Interviewer: How does a small protein grip a site where an exposed strand and a few greasy side chains sit among so many charges? That is the problem posed by this phosphotyrosine protein phosphatase I domain-containing protein from unclassified Candidatus Rokubacteria.

The target sequence is: MKVLFVCTENVARSRAAETLFHELQGGSGRHEVRSVGTASHAARRITTRELAWADVIAVMEPRHLDAIRQHWPHHVEKVMVLEILDFFLPDEVELRAALEAKIRKLLERCDRRLTA

The starting 66-residue minibinder is: MTVVEELDLPDYEVRILRDKEGYYRILYRKKSEKEWKWGPYADTEESARMLIKRANAKGEEPRLSQ

Folding the sequences together gives this model.
Amino acid sequence: MKVLFVCTENVARSRAAETLFHELQGGSGRHEVRSVGTASHAARRITTRELAWADVIAVMEPRHLDAIRQHWPHHVEKVMVLEILDFFLPDEVELRAALEAKIRKLLERCDRRLTA
Amino acid sequence: MTVVEELDLPDYEVRILRDKEGYYRILYRKKSEKEWKWGPYADTEESARMLIKRANAKGEEPRLSQ
């Protein structure tokens, strides 16, 4: 499975999600994972190539879905909204805990589809 | 998938479906049209409701307002 994580700037949430997904699946690399941001100044900017590459597009907030819908409406059916809000900035421990639960669930889904 | 909730909005019929893996997908149809269209996934039913309410409060289609 090819998983793309999306947030605004690709500095915190989507990069943390990518790193955590990679850690949780271990060294096997059985799933490919990338992260991008929707802002013009994002560390790694969202592109048509990245969206086409992905089997699952996991976005942190509804506004990231809106950005995809505006320019690439045909990719919306691959989008999953996780609701990892920007309010976690004061407490990285809670951010990782919220991410871990959602990333483990997503990894389990990806694993089931790999064996199907 | 199993339909877990139906919403009747002014211009849309909307359904929330739960898949076997515990994700929720939005299915919607403009009342002037016959065709149902797939929207995005949410990882909770509450999140799916929020996405629907957000689109409706803005006067937008759940997925195709643009």

Designer: Every structure and binding effect here is a model's prediction, not an experimental finding. The binder's fourth strand pairs with the target's Val79 and Val81. On one side, binder carboxylates meet the target's Lys102, Arg109 and Arg113; on the other, a binder helix covers the target's Pro62.

Interviewer: Starting from that baseline, does the binder swap Ala42→Asp damage the interface?

Designer: Yes, predicted binding suffers badly. Ala42, on the fourth strand, only grazes the target's Val81. A charge there may be awkward in this setting, but the variant has no reliable pose to check.

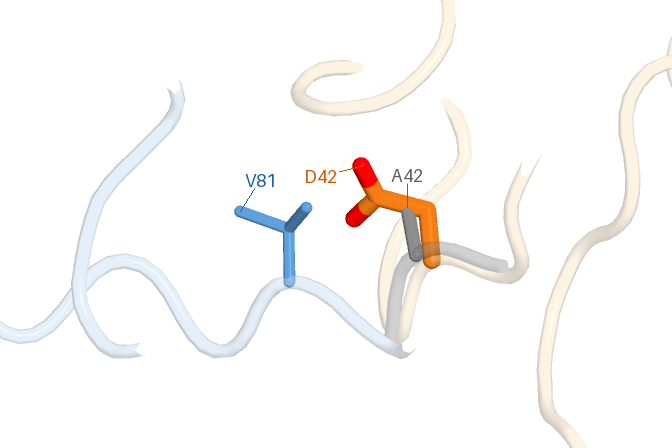
Ala42→Asp overlaid on the earlier pose near target Val81, with the old side chain gray, the new orange and the target blue. The close-ups each come from a single predicted structure, whose polar contacts are dashed; the text goes by what most predictions agree on, which may be fewer bonds.

Interviewer: How does Glu21→Asp + Tyr23→Glu + Leu51→Phe + Arg63→Met affect recognition?

Designer: Predicted recognition suffers greatly, with no dependable pose. In the baseline, Tyr23 lies against the target's Met80, Lys105 and Arg109, and Leu51 against its Pro62 and Val81. Disturbing either patch could be costly, but four swaps prevent assigning blame.

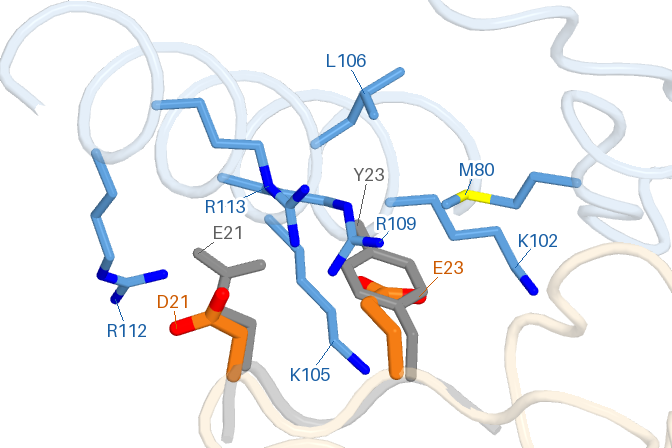
Tyr23→Glu and Glu21→Asp overlaid on the earlier pose, near target Met80, Lys105, Arg109 and Arg113.

Interviewer: Does binding survive Tyr23→Trp + Tyr41→Lys + Ala42→Ser + Ser65→Gly?

Designer: Yes, essentially intact in the model, though the baseline stays. Trp23 keeps the tyrosine's packing partners, suggesting another aromatic ring can serve. Lys41 retains the backbone bond to the target's Val81, but loses that to Val79 and sits near the like-charged Arg109. Gains and losses elsewhere may cancel.

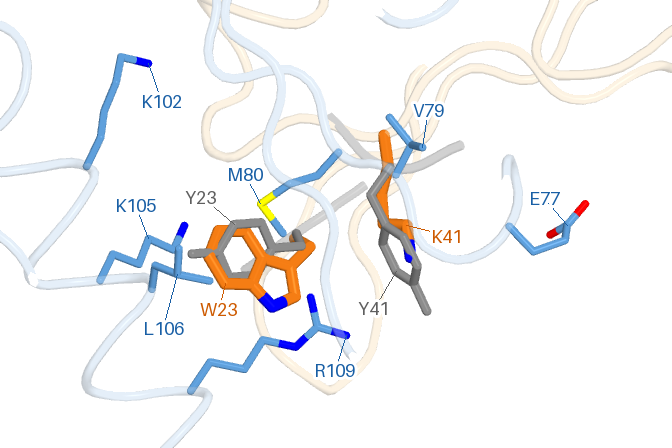
Tyr23→Trp and Tyr41→Lys with target Val79, Met80, Leu106 and Arg109.

Interviewer: Would Arg25→Tyr + Arg54→Ile disrupt binding?

Designer: Yes, severely, the model predicts, and no trustworthy pose emerges. Arg25, on the third strand, hydrogen-bonds to the backbone of the target's Glu77, while helical Arg54 pairs with its Asp66. Either loss might matter.

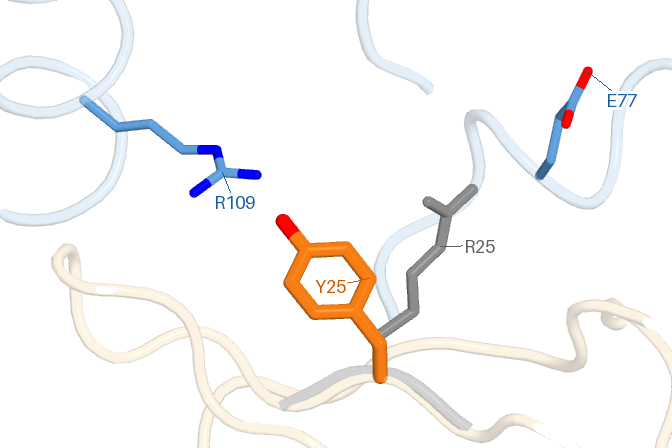
Arg25→Tyr overlaid on the earlier pose, near target Glu77 and Arg109.

Interviewer: In which direction does Tyr23→Gln + Asp43→Ser push binding?

Designer: Sharply downward in the prediction, leaving the placement uncertain. Glutamine lacks the ring that covers the target's Met80, and serine cannot make Asp43's salt bridge to the target's Lys102. Both are plausible causes.

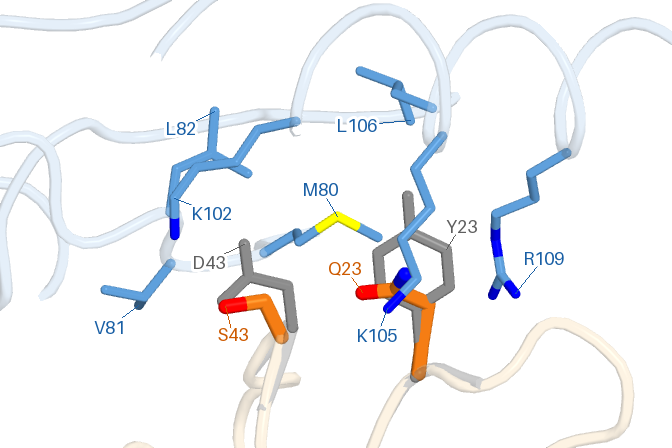
Asp43→Ser and Tyr23→Gln overlaid on the earlier pose, near target Met80, Lys102 and Lys105.

Interviewer: Does Gln66→Arg harm the interface?

Designer: Yes, binding is expected to suffer. The binder's last residue just brushes the target's Arg69 and Gln70. Repulsion from Arg69 is conceivable, but no firm pose supports it.

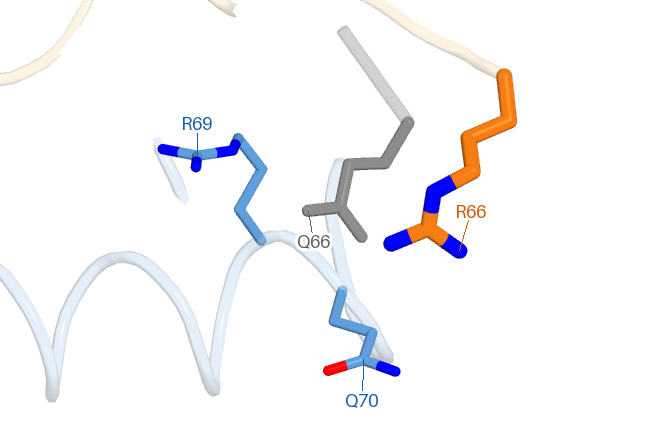
Gln66→Arg overlaid on the earlier pose, near target Arg69 and Gln70.

Interviewer: What does Glu21→Asp alone do for recognition?

Designer: Predicted recognition improves, making this the new baseline. Glu21, in a loop, forms salt bridges with the target's Arg109 and Arg113. Aspartate keeps both and adds Arg112, so the shorter side chain seems to position its charge better within that cluster.

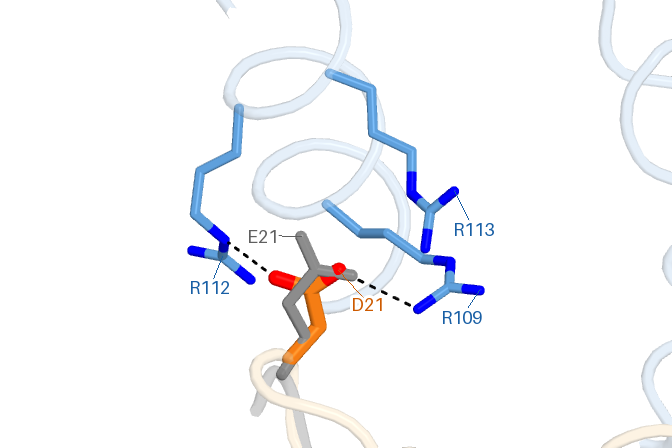
Glu21→Asp with target Arg109, Arg112 and Arg113.

Interviewer: Does binding come through Tyr41→Leu intact?

Designer: No, it weakens in the model. Leucine keeps the backbone bonds to the target's Val79 and Val81 and the packing on Met80, so those contacts don't explain it. The binder's Arg25 now approaches the target's Arg109, which may cost something.

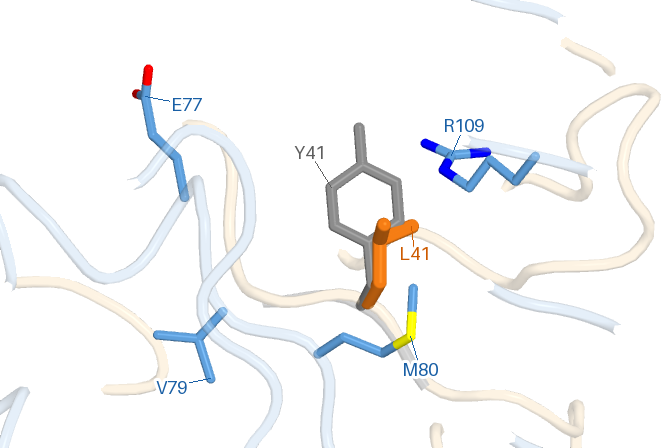
Tyr41→Leu with target Val79, Met80 and Arg109.

Interviewer: Would Arg54→Ile + Lys58→Tyr upset binding?

Designer: No, predicted binding looks undisturbed, and the baseline stands. Both helix positions lose their salt bridges to the target's Asp66, while Ile54 still rests on its Pro62. Those bridges appear dispensable, which casts suspicion on Arg25→Tyr in the earlier pair.

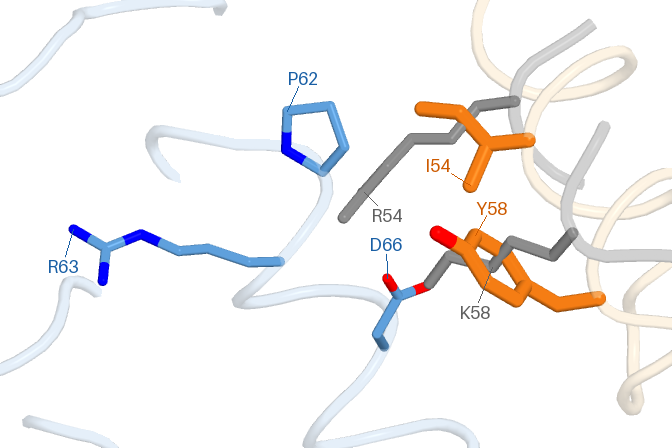
Arg54→Ile and Lys58→Tyr with target Pro62, Arg63 and Asp66.

Interviewer: Which way does Trp38→Asp + Pro40→Arg move binding?

Designer: Steeply downward, by prediction, with no credible pose. Pro40 nestles against the target's Leu65, Val76 and Val79, a greasy spot that probably suits a long, charged arginine poorly. Trp38 hardly meets the target, but could support the binder's fold.

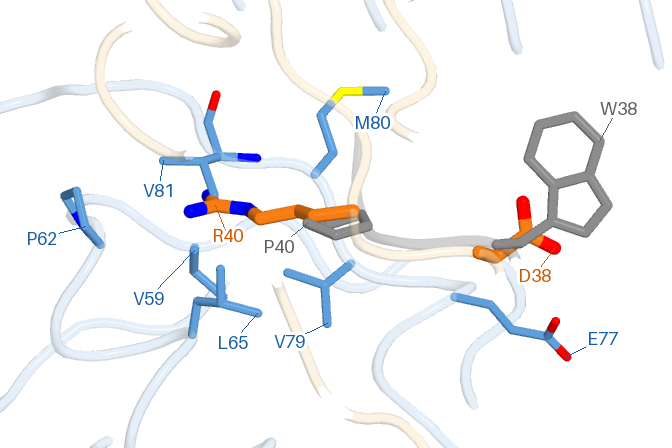
Pro40→Arg and Trp38→Asp overlaid on the earlier pose, near target Leu65, Glu77 and Val79.

Interviewer: Does Ser47→Gly + Met50→Asn damage the interface?

Designer: No, it likely benefits binding in the model, and both swaps carry forward. Ser47 gives up a hydrogen bond to the target's Glu83, and Met50 its packing on Pro62 and Glu83. The binder's Leu51, however, now reaches the target's Leu65. Perhaps smaller side chains let the helix settle better.

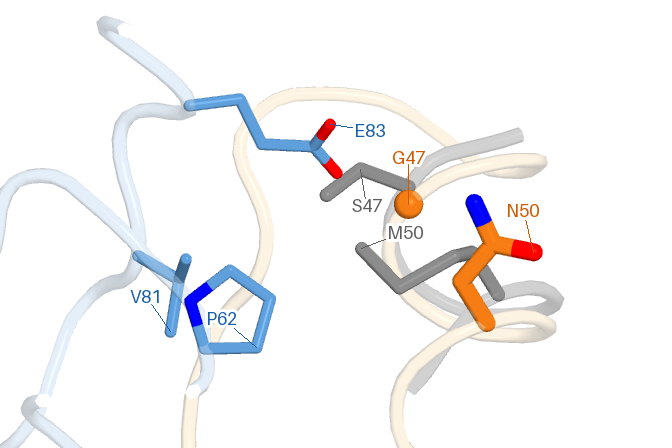
Met50→Asn and Ser47→Gly with target Pro62, Val81 and Glu83.

Interviewer: How does recognition respond to Gly39→Ile?

Designer: It is predicted to suffer heavily. Gly39, on the fourth strand, only skims the target's Val76 and Glu77, and the variant has no convincing pose. The contacts explain little; a branched side chain may distort the binder itself.

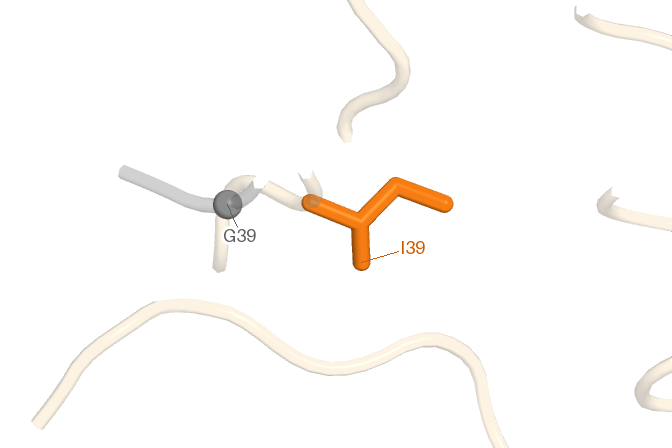
Gly39→Ile, with no target residue close enough to be drawn.

Interviewer: Does binding survive Thr2→Glu + Leu7→Tyr + Lys20→Glu + Ala42→Asp?

Designer: Yes, and predicted binding improves, so all four join the baseline. Positions 2 and 7 make no lasting target contact. Glu20 grazes the target's Arg113, and the added negative charge may suit that basic region. Asp42 packs on the target's Val81 and Glu83, despite sharing the latter's charge. Ala42→Asp alone fared badly in the first step, so context evidently matters, and no single swap earns the credit.

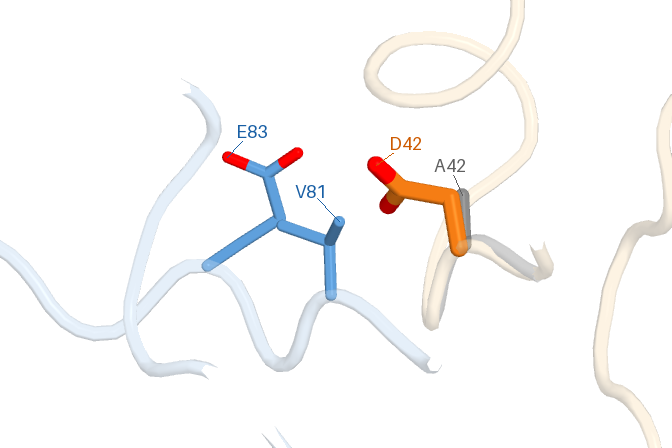
Ala42→Asp with target Val81 and Glu83.

Interviewer: Would Glu20→Tyr + Tyr23→Val + Asp42→Asn + Arg54→Gly disrupt binding?

Designer: Yes, drastically in the prediction, with no secure pose. Every variant lacking an aromatic residue at 23 has fared this way, though always with other swaps. Gly54 also removes packing on the target's Pro62 and may loosen the binder's helix.

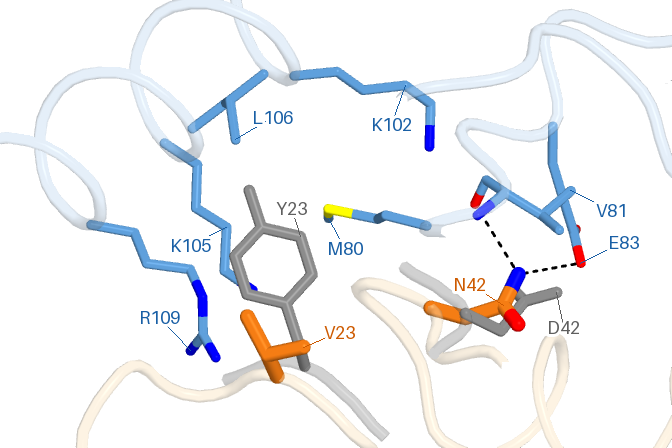
Tyr23→Val and Asp42→Asn with target Met80, Val81, Glu83 and Arg109.

Interviewer: Where does Arg25→Glu + Pro40→Glu + Asp42→Ser + Arg54→Lys take binding?

Designer: Far downward in the model, again without a settled pose. Glu25 cannot donate arginine's hydrogen bond to the backbone of the target's Glu77, and Glu40 would bring charge into the greasy patch. Those are my suspects, though neither is isolated.

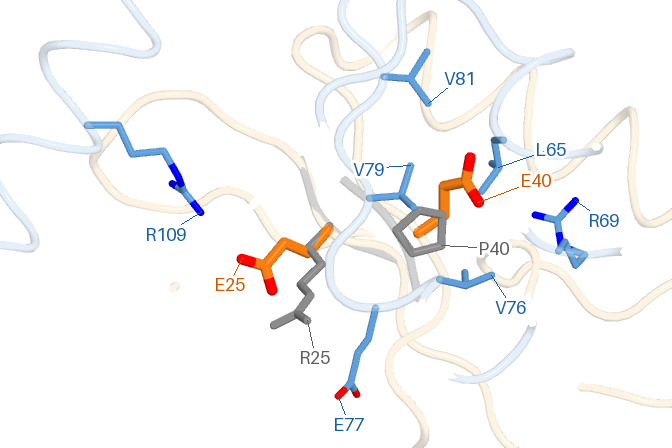
Arg25→Glu and Pro40→Glu overlaid on the earlier pose, near target Leu65, Val76, Glu77 and Val79.

Interviewer: Does Asp43→Glu + Leu64→Ser hurt the interface?

Designer: Yes, predicted binding suffers. Asp43 now bridges the target's Lys102 and Lys105 and packs on its Leu82. Glutamate keeps Lys102 but loses the other two, suggesting it is too long. Ser64 also drops leucine's faint contacts with the target's Arg69 and Val76.

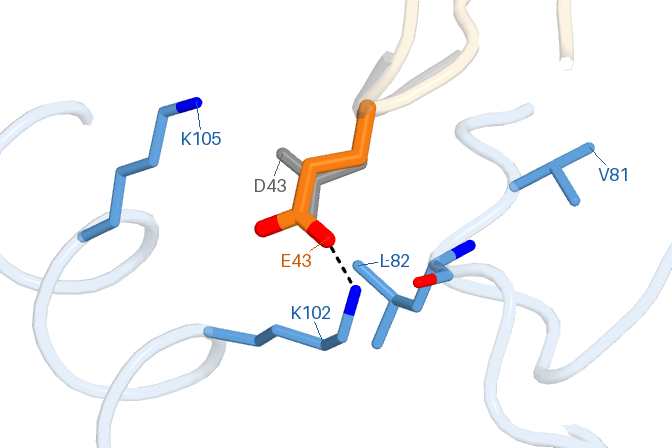
Asp43→Glu with target Val81, Leu82, Lys102 and Lys105.

Interviewer: And the effect of Glu20→Asp on recognition?

Designer: It looks essentially the same in the model, so Glu20 stays. Aspartate keeps the charge and loses only a glancing contact with the target's Arg113.

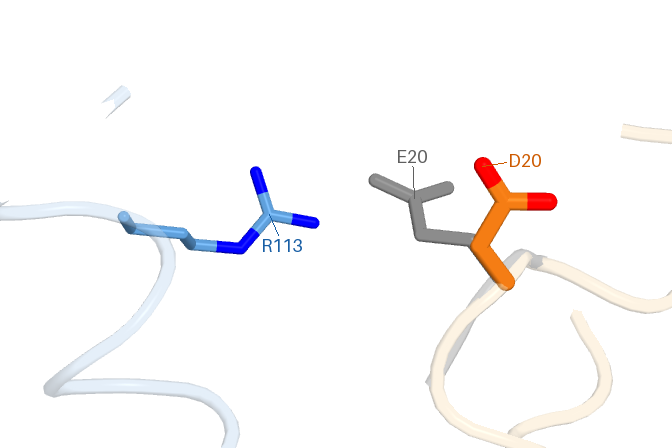
Glu20→Asp with target Arg113.

Interviewer: Which design comes out best overall?

Designer: The one carrying Thr2→Glu + Leu7→Tyr + Lys20→Glu + Glu21→Asp + Ala42→Asp + Ser47→Gly + Met50→Asn. It has a confidently modelled interface and is predicted to bind far better than the start.

Its sequence is: MEVVEEYDLPDYEVRILRDEDGYYRILYRKKSEKEWKWGPYDDTEEGARNLIKRANAKGEEPRLSQ

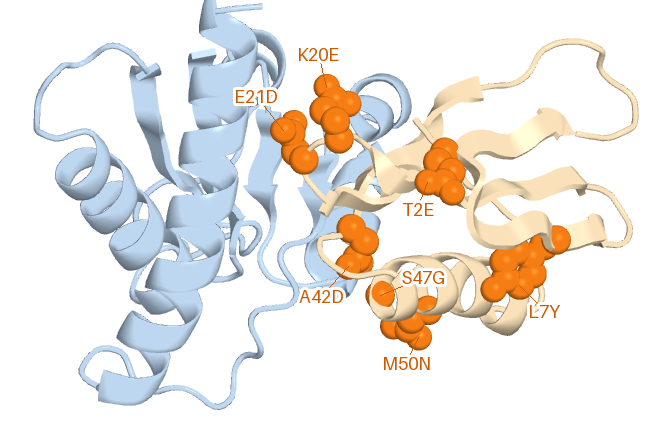
The final complex, with the target pale blue, the binder pale orange and side chains that differ from the start as orange spheres.

Interviewer: So what does this target want from a binder?

Designer: The predictions favor a strand that pairs with the target's Val79 and Val81, flanked by short carboxylates. The binder's Asp21 meets the target's three arginines at 109, 112 and 113, helped by binder Asp19, while binder Asp43 meets the target's Lys102 and Lys105.

They also favor an aromatic residue at binder position 23 over the target's Met80, Pro40 and Leu51 on the greasy patch around the target's Leu65, and Arg25 reaching the backbone of the target's Glu77. Small Gly47 and polar Asn50 do well together, and the salt bridges to the target's Asp66 look optional.

On the binder, the predictions argue against isoleucine at 39, leucine at 41 and arginine at 66. Charge at 40, glutamate at 43 and loss of the ring at 23 also look risky, though that evidence comes only from combined swaps.